Nanobody substitutions against a YCII-related protein

The target is a YCII-related domain-containing protein from Nostoc sphaeroides.

Target sequence: MSQLFAVVVATVREYYDYKNAHPEHDLNQLAWFREQYEKGTLLCCGPFFPHDGTGLWVIQAENLEAAQAIVNSSPRVRDGMLADSARVVKWEVHIGRDRFESVNR

Starting nanobody, numbered sequentially: QVQLQESGGGLVQAGGSLRLSCTASGRVDRIYIMGWFRQAPGKDREFVAAISKNGKTTDNAGSVKGRFTISRDNAKNTVYLQMNSLKPEDTAVYYCAAVEADDDDVWLDELYWGQGTQVTVSS

Co-folded model of the target and the binder:
Amino acid sequence: MSQLFAVVVATVREYYDYKNAHPEHDLNQLAWFREQYEKGTLLCCGPFFPHDGTGLWVIQAENLEAAQAIVNSSPRVRDGMLADSARVVKWEVHIGRDRFESVNR
Amino acid sequence: QVQLQESGGGLVQAGGSLRLSCTASGRVDRIYIMGWFRQAPGKDREFVAAISKNGKTTDNAGSVKGRFTISRDNAKNTVYLQMNSLKPEDTAVYYCAAVEADDDDVWLDELYWGQGTQVTVSS
């Protein structure tokens, strides 16, 4: 509700081997996405095309520190599957914010 | 469309055992991970166990390691959770979960949940 953040993510090179060896990883990550969406902290997420392990999460939080804490609670971060190039940046939506609010219904 | 139905919950004494079952129906050919979560009143849902499609790779939460065993029968699209040495803190609603692969989504697959089955462990 307070502020929006773009989380530009990339998975590490090892992700595919890791997920095959650790069935809990993607299960926990998908459960985490659904929980954050139901709480209203995650507004949307998805991979970029063409698929190269990069994507975008849009979250809302009071400030950057809170947004980073949300991201750090994800299984992707806890299991070391997000690349160091991942960024959490404040995203000032000047046009179209109301459309995010109607999508979350 | 995948539907999950849990069974096998109930009331059991501390130290006892239960076996939960979860059967998947609908479009089950692309399910590759199945697992269990649980939620006690007033607490967040927590991971319990997961099993890979071929059944060869499993993982359990640390709190249940050595006591709970996950297995699956792919011919029946069913996953099992054998719960031994049950403790009162294992009391929760247990939810089956399944992940359907999305070939175009490198990090976001479709997640399905069952309705849950109650497990109550009395002291």
């Amino acid at each position: 509700m307070s502020q929006l953040f773009a989380v530009v993510v990339a998975t590490v090179r090892e992700y595919y081997d890791y997920k095959n060896a650790h069935p809990e990883h993607d299960l926990n990550q998908l459960a985490w996405f659904r929980e954050q969406y139901e709480k209203g902290t995650l507004l949307c997420c998805g991979p970029f095309f063409p698929h190269d392990g990069t994507g975008l999460w849009v979250i809302q939080a009071e400030n950057l520190e809170a947004a980073q804490a949300i991201v750090n609670s994800s299984p992707r971060v806890r299991d070391g599957m997000l690349a160091d190039s991942a960024r959490v940046v404040k995203w000032e939506v000047h046009i179209g914010r109301d459309r995010f609010e109607s999508v979350n219904r | 469309q995948v539907q999950l139905q849990e069974s096998g919950g109930g009331l059991v004494q501390a130290g006892g055992s239960l076996r939960l079952s979860c059967t998947a129906s609908g479009r089950v050919d692309r399910i590759y991970i199945m697992g269990w979560f649980r939620q006690a009143p007033g607490k967040d849902r927590e991971f319990v166990a997961a099993i890979s499609k071929n059944g060869k790779t499993t993982d359990n939460a640390g709190s249940v390691k050595g006591r709970f065993t996950i297995s699956r029968d792919n011919a029946k699209n069913t996953v099992y959770l054998q719960m031994n040495s049950l403790k009162p803190e294992d009391t929760a609603v247990y939810y089956c979960a399944a992940v359907e692969a999305d070939d175009d989504d490198v990090w976001l697959d479709e997640l399905y949940w069952g309705q849950g089955t109650q497990v109550t462990v009395s002291s």

Every structure here, and every gain, loss or tie, is computed rather than measured.

1. A50L, in CDR2, is predicted to destabilize the complex relative to the starting design. The alanine rests against target P23 and E24, whereas the leucine mutant cannot be placed reliably on the target. A likely reading is that this spot has room for a methyl group and little more. The starting design remains the incumbent.

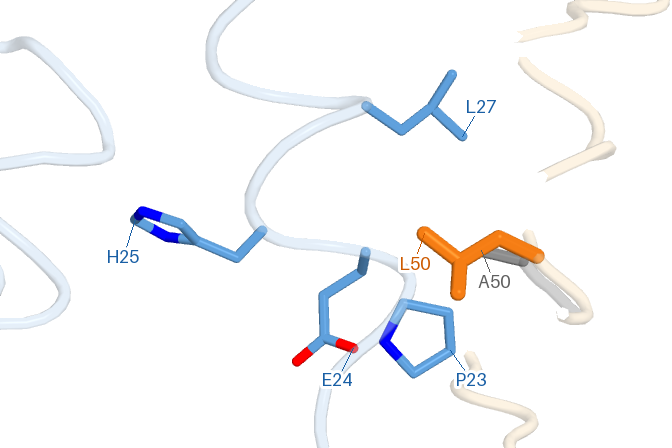
Position 50 in A50L, laid onto the earlier pose beside target P23, E24, H25 and L27, with the old side chain gray, the new one orange and target residues blue. Dashes in these pictures mark polar contacts in a single prediction; the text follows the consensus of the predictions, so the two can differ.

2. V106W and W107Q together, in CDR3, rank worse than the incumbent. Binder V106 originally touches target Y15, and W107 lies across target G46, P47, G55 and W57. The mutant has no dependable binding geometry, so I cannot tell whether the added bulk at 106 or the polar replacement at 107 is responsible. Neither is kept.

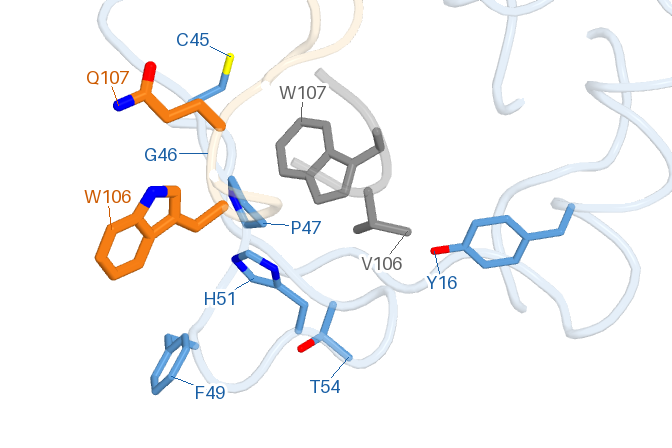
V106W and W107Q laid onto the earlier pose, near target Y16, G46, P47, F49 and H51.

3. For T57K in CDR2 with D105Y in CDR3, the predicted effect is positive. The lysine lies against target A21 and P23, as the threonine did. Position 105 changes partners: the aspartate touched target P47, while the tyrosine packs against target H51 and D52 and hydrogen bonds to their backbone. Binder D104 stops packing against that histidine. An aromatic ring with a hydroxyl plausibly suits this loop, but the two substitutions share the credit. This mutant becomes the incumbent.

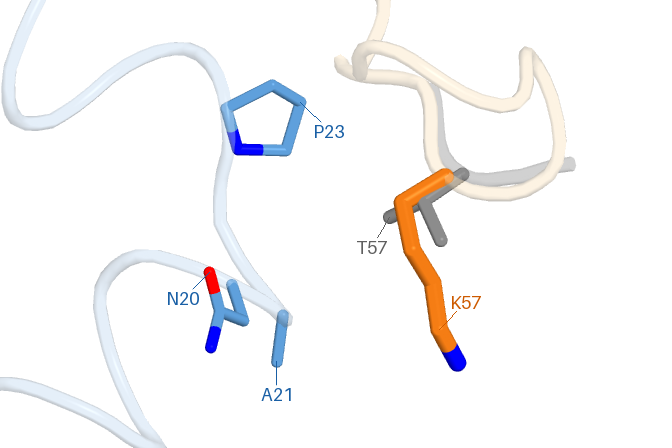
T57K with target N20, A21 and P23.

4. G35S, in CDR1, is expected to reduce affinity sharply. The glycine only grazes target L27, and with serine there is no trustworthy pose. Since that leucine is surrounded by binder I33, F37, F47 and V99, I infer that the missing side chain at 35 leaves it room. Glycine stays.

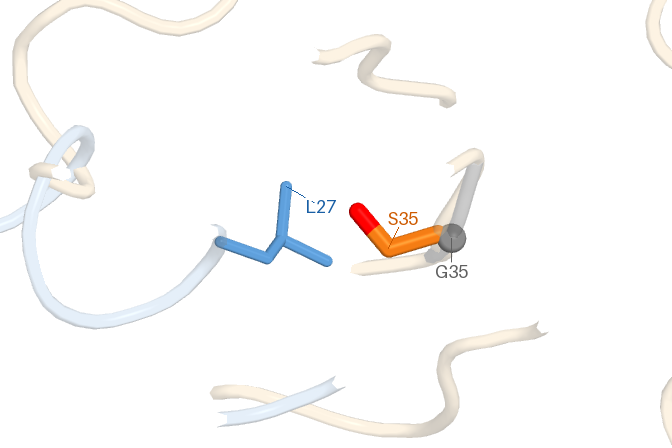
G35S laid onto the earlier pose, next to target L27.

5. The mutant with Y32W in CDR1 and V106A in CDR3 ranks worse. Binder Y32 hydrogen bonds to target D26; tryptophan lacks the hydroxyl and rests on target N20 instead. V106, which in this incumbent touches target D26 and L30, gives way to an alanine against target Y15 and K19. Binder I33 gains contact with target D26, and binder D109 forms a salt bridge with target K19, but these gains apparently do not cover the cost of the pair. Both substitutions are dropped.

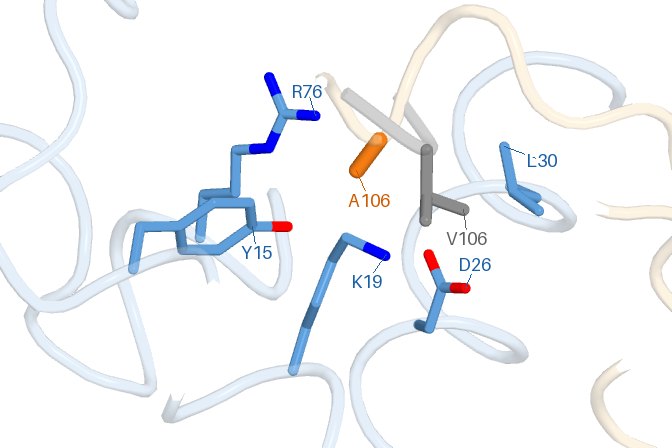
V106A with target Y15, K19, D26, L30 and R76.

6. D109L, in CDR3, is predicted to stabilize the complex. The aspartate barely reaches target L30 and the leucine has no consistent partner, so direct contacts do not explain it. The surrounding loop does rearrange: binder L108 moves from target P47 to D26 and L30, binder W107 trades target G55 for G53, and binder V106 leaves target D26. The benefit may come from this repacking, or from removing a negative charge that lay close to target D26 in the starting design. L109 is carried forward in the new incumbent.

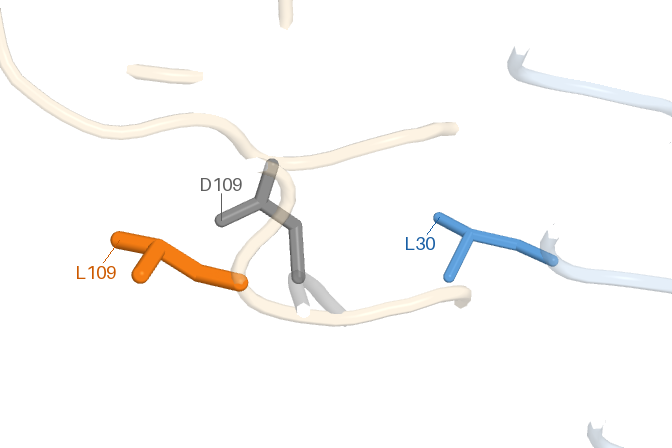
D109L with target L30.

7. K57F plus T58I, both in CDR2, has a strongly negative predicted effect. In the incumbent, K57 leans on target A21 and P23, and T58 just brushes that proline. No convincing arrangement emerges for the mutant. Position 57 accommodates both threonine and lysine, so a rigid ring may be too bulky there, although the isoleucine could equally be at fault. The incumbent stands.

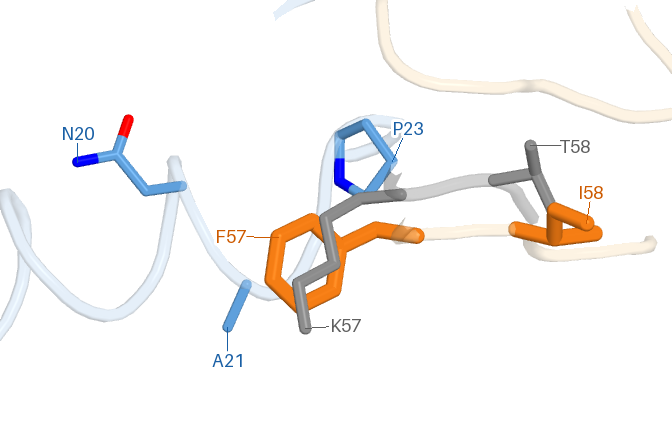
K57F and T58I with target N20, A21 and P23.

8. With I33F, in CDR1, the design ranks far worse. Isoleucine packs against target P23 and L27, which lie about one helical turn apart. Phenylalanine is also hydrophobic, yet the mutant's position on the target becomes uncertain. This suggests that shape matters here, and that a broad, flat ring does not fit where the compact, branched side chain does. I33 is retained.

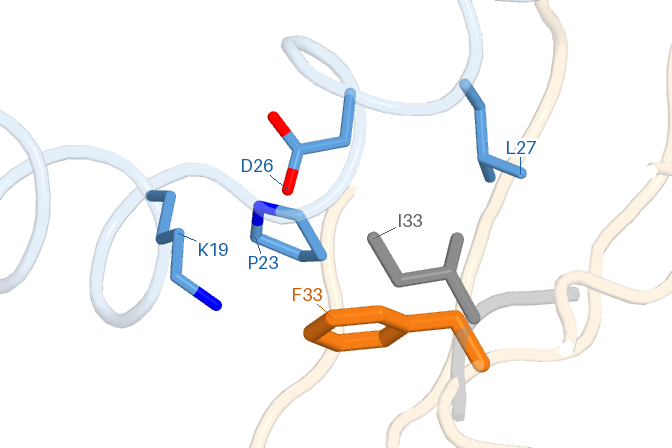
I33F with target K19, P23, D26 and L27.

9. W107M and L108F, in CDR3, leave predicted affinity about the same. The tryptophan contacts target P47, H51 and G53 and hydrogen bonds to the histidine; methionine keeps only the proline contact. Phenylalanine at 108 preserves the leucine's packing on target D26 and L30 and adds target K19. Either a loss and a gain cancel, or the tryptophan's extra contacts are worth little. The incumbent is unchanged.

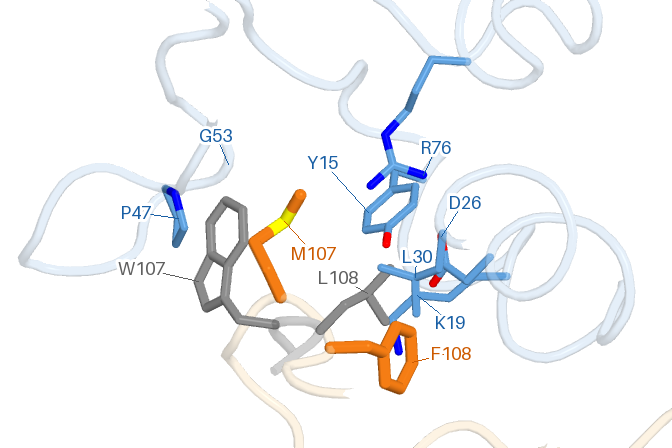
W107M and L108F with target K19, D26, L30, P47 and G53.

10. D59I, in CDR2, is expected to reduce affinity. The aspartate sits against target E24, putting like charges close together. Isoleucine removes that repulsion and still touches the glutamate, so neutralizing the position is evidently not enough. A bulky hydrophobic group may simply be another poor neighbor for a carboxylate that needs to stay hydrated. The substitution is not kept.

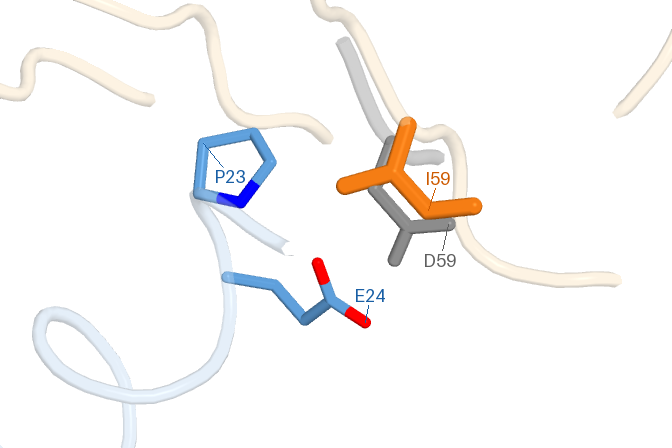
D59I with target P23 and E24.

11. S52I, in CDR2, is predicted to destabilize the complex substantially. Serine makes only glancing contact with target P23, while isoleucine presses on both N20 and P23 of the target. Around it, binder Y32 switches its hydrogen bond from target D26 to N20, binder A50 loses target E24, and binder D59 picks up target P23. The larger side chain probably acts as a wedge, making contacts of its own while disturbing its neighbors. Serine stays.

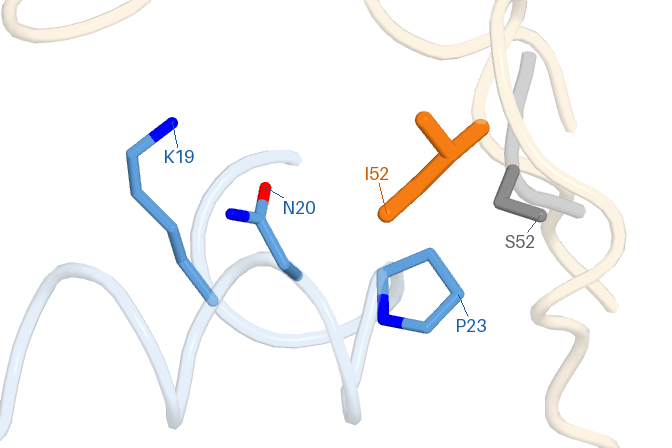
S52I with target K19, N20 and P23.

12. Combining I33M in CDR1 with A50F in CDR2 gives a large negative predicted effect. Both original residues touch target P23, with I33 also on target L27 and A50 on target E24. The mutant yields no credible pose. Leucine at 50 was already unfavorable, which makes crowding by phenylalanine a reasonable suspicion, but methionine at 33 cannot be judged separately. Both are discarded.

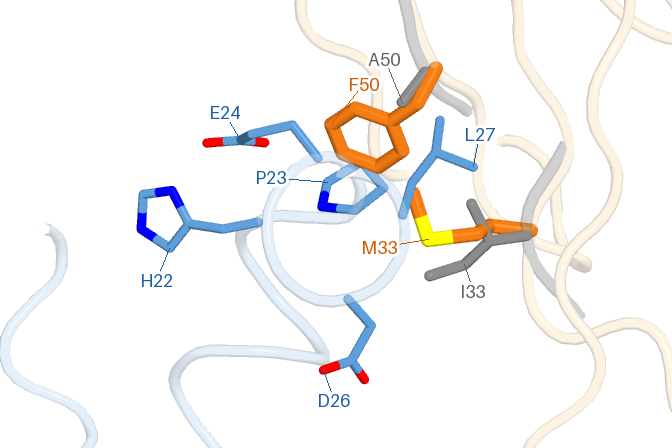
I33M and A50F laid onto the earlier pose, with target H22, P23, E24, D26 and L27.

13. D59L in CDR2 with Y105I in CDR3 ranks much worse. Leucine removes the charge beside target E24 while staying in contact, much as isoleucine did. Binder Y105, which in this incumbent has a backbone hydrogen bond with target K19, becomes an isoleucine that hardly reaches target Y15. The pose shifts, and binder W107 leaves target G53 and gains C45 and W57. Losing the tyrosine may compound an unsuitable residue at 59, though the effects are not separated. Neither substitution goes forward.

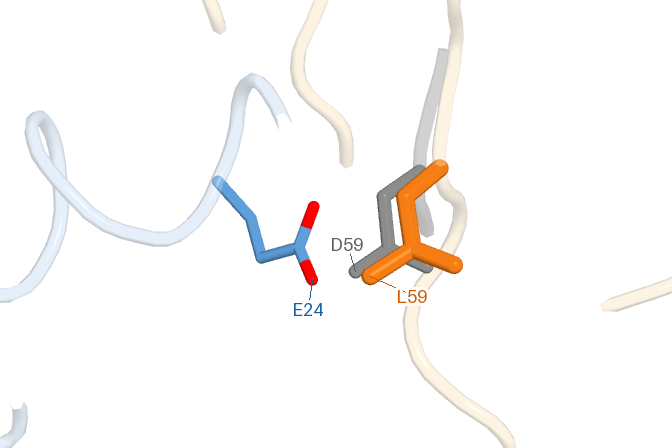
D59L with target E24.

14. D59G in CDR2 and W107D in CDR3 are together expected to enhance affinity. Glycine only skims target P23 and E24, removing the like-charge pairing without adding hydrophobic bulk. Aspartate at 107 retains target P47 but gives up the tryptophan's contacts with target H51 and G53. Binder Y32 also loses its hydrogen bond to target D26. With contacts mostly disappearing, relief beside target E24 is my best guess at the cause, but neither substitution is tested alone. The pair joins the incumbent.

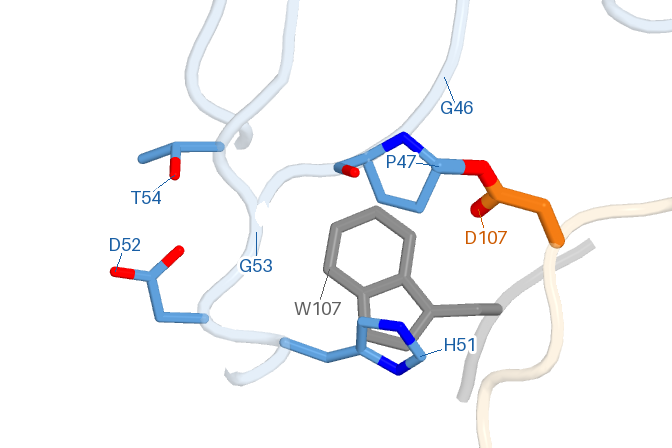
W107D with target G46, P47, H51, D52, G53 and T54.

15. For V106P, in CDR3, the predicted effect is essentially neutral. By this stage the valine has no persistent target contact, and neither does proline. Binder Y105 gains target F49 and binder D107 gains target H51, while binder Y32 loses the hydrogen bond it makes to target K19 in the incumbent. The loop seems to tolerate a more rigid backbone without profiting from it. Valine is kept.

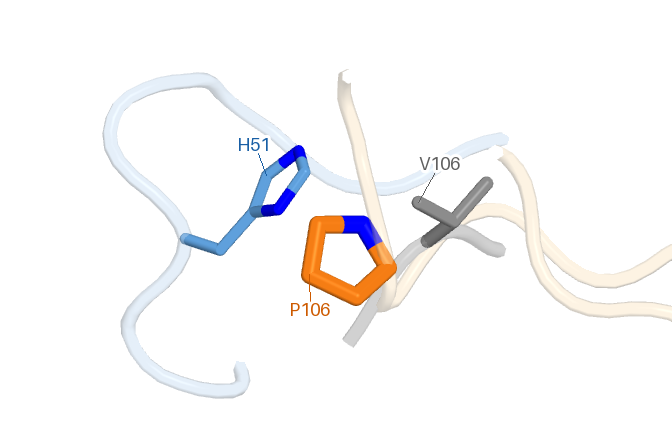
V106P with target H51.

16. T58S with G59D, both in CDR2, is predicted to destabilize the complex markedly. The threonine lightly touches target A21, P23 and E24, and serine brushes only the proline. Aspartate at 59 brings negative charge back against target E24, and binder Y32 returns its hydrogen bond from target K19 to D26. This supports the idea that glycine helps by clearing space and charge beside the glutamate, although T58S may contribute to the drop. The incumbent holds.

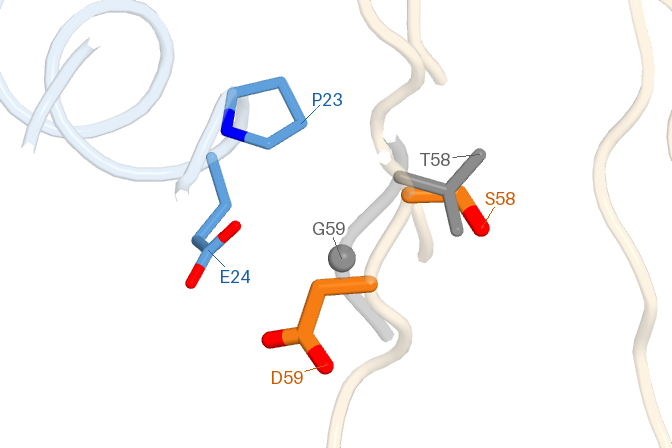
T58S and G59D with target P23 and E24.

The best design overall is mutant 14, which carries T57K, D59G, D105Y, W107D and D109L. It ranks far better than the starting design, and its interface is predicted with confidence.

Final sequence: QVQLQESGGGLVQAGGSLRLSCTASGRVDRIYIMGWFRQAPGKDREFVAAISKNGKKTGNAGSVKGRFTISRDNAKNTVYLQMNSLKPEDTAVYYCAAVEADDDYVDLLELYWGQGTQVTVSS

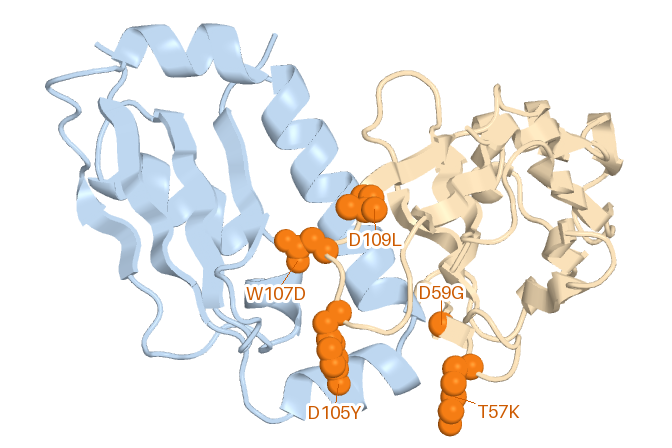
The whole final complex, with the target pale blue, the binder pale orange and side chains that differ from the start as orange spheres.

The predictions favor a close hydrophobic fit around the target's helical residues P23, L27, L30 and A31. Binder I33, A50 and K57 meet the proline, while I33, V99 and framework residues F37 and F47 surround target L27. Binder L111 covers target L30 and A31. At the edges, binder E110 forms a salt bridge with target R34, and binder Y32 hydrogen bonds to target K19. Several of these, including both phenylalanines and E110, are never varied, so their importance is inferred from structure alone.

Small residues are favored at binder positions 35, 50 and 52, and isoleucine over phenylalanine at 33. Beside target E24, the predictions lean toward glycine at 59 and away from both an acid and a large aliphatic side chain. CDR3 looks more forgiving: leucine is preferred to aspartate at 109, and tryptophan is dispensable at 107. Tyrosine at 105, which ends up against target Y16, is favored only on the evidence of paired substitutions. Above all, the predictions argue against adding bulk around target P23 and L27, even when it creates new contacts.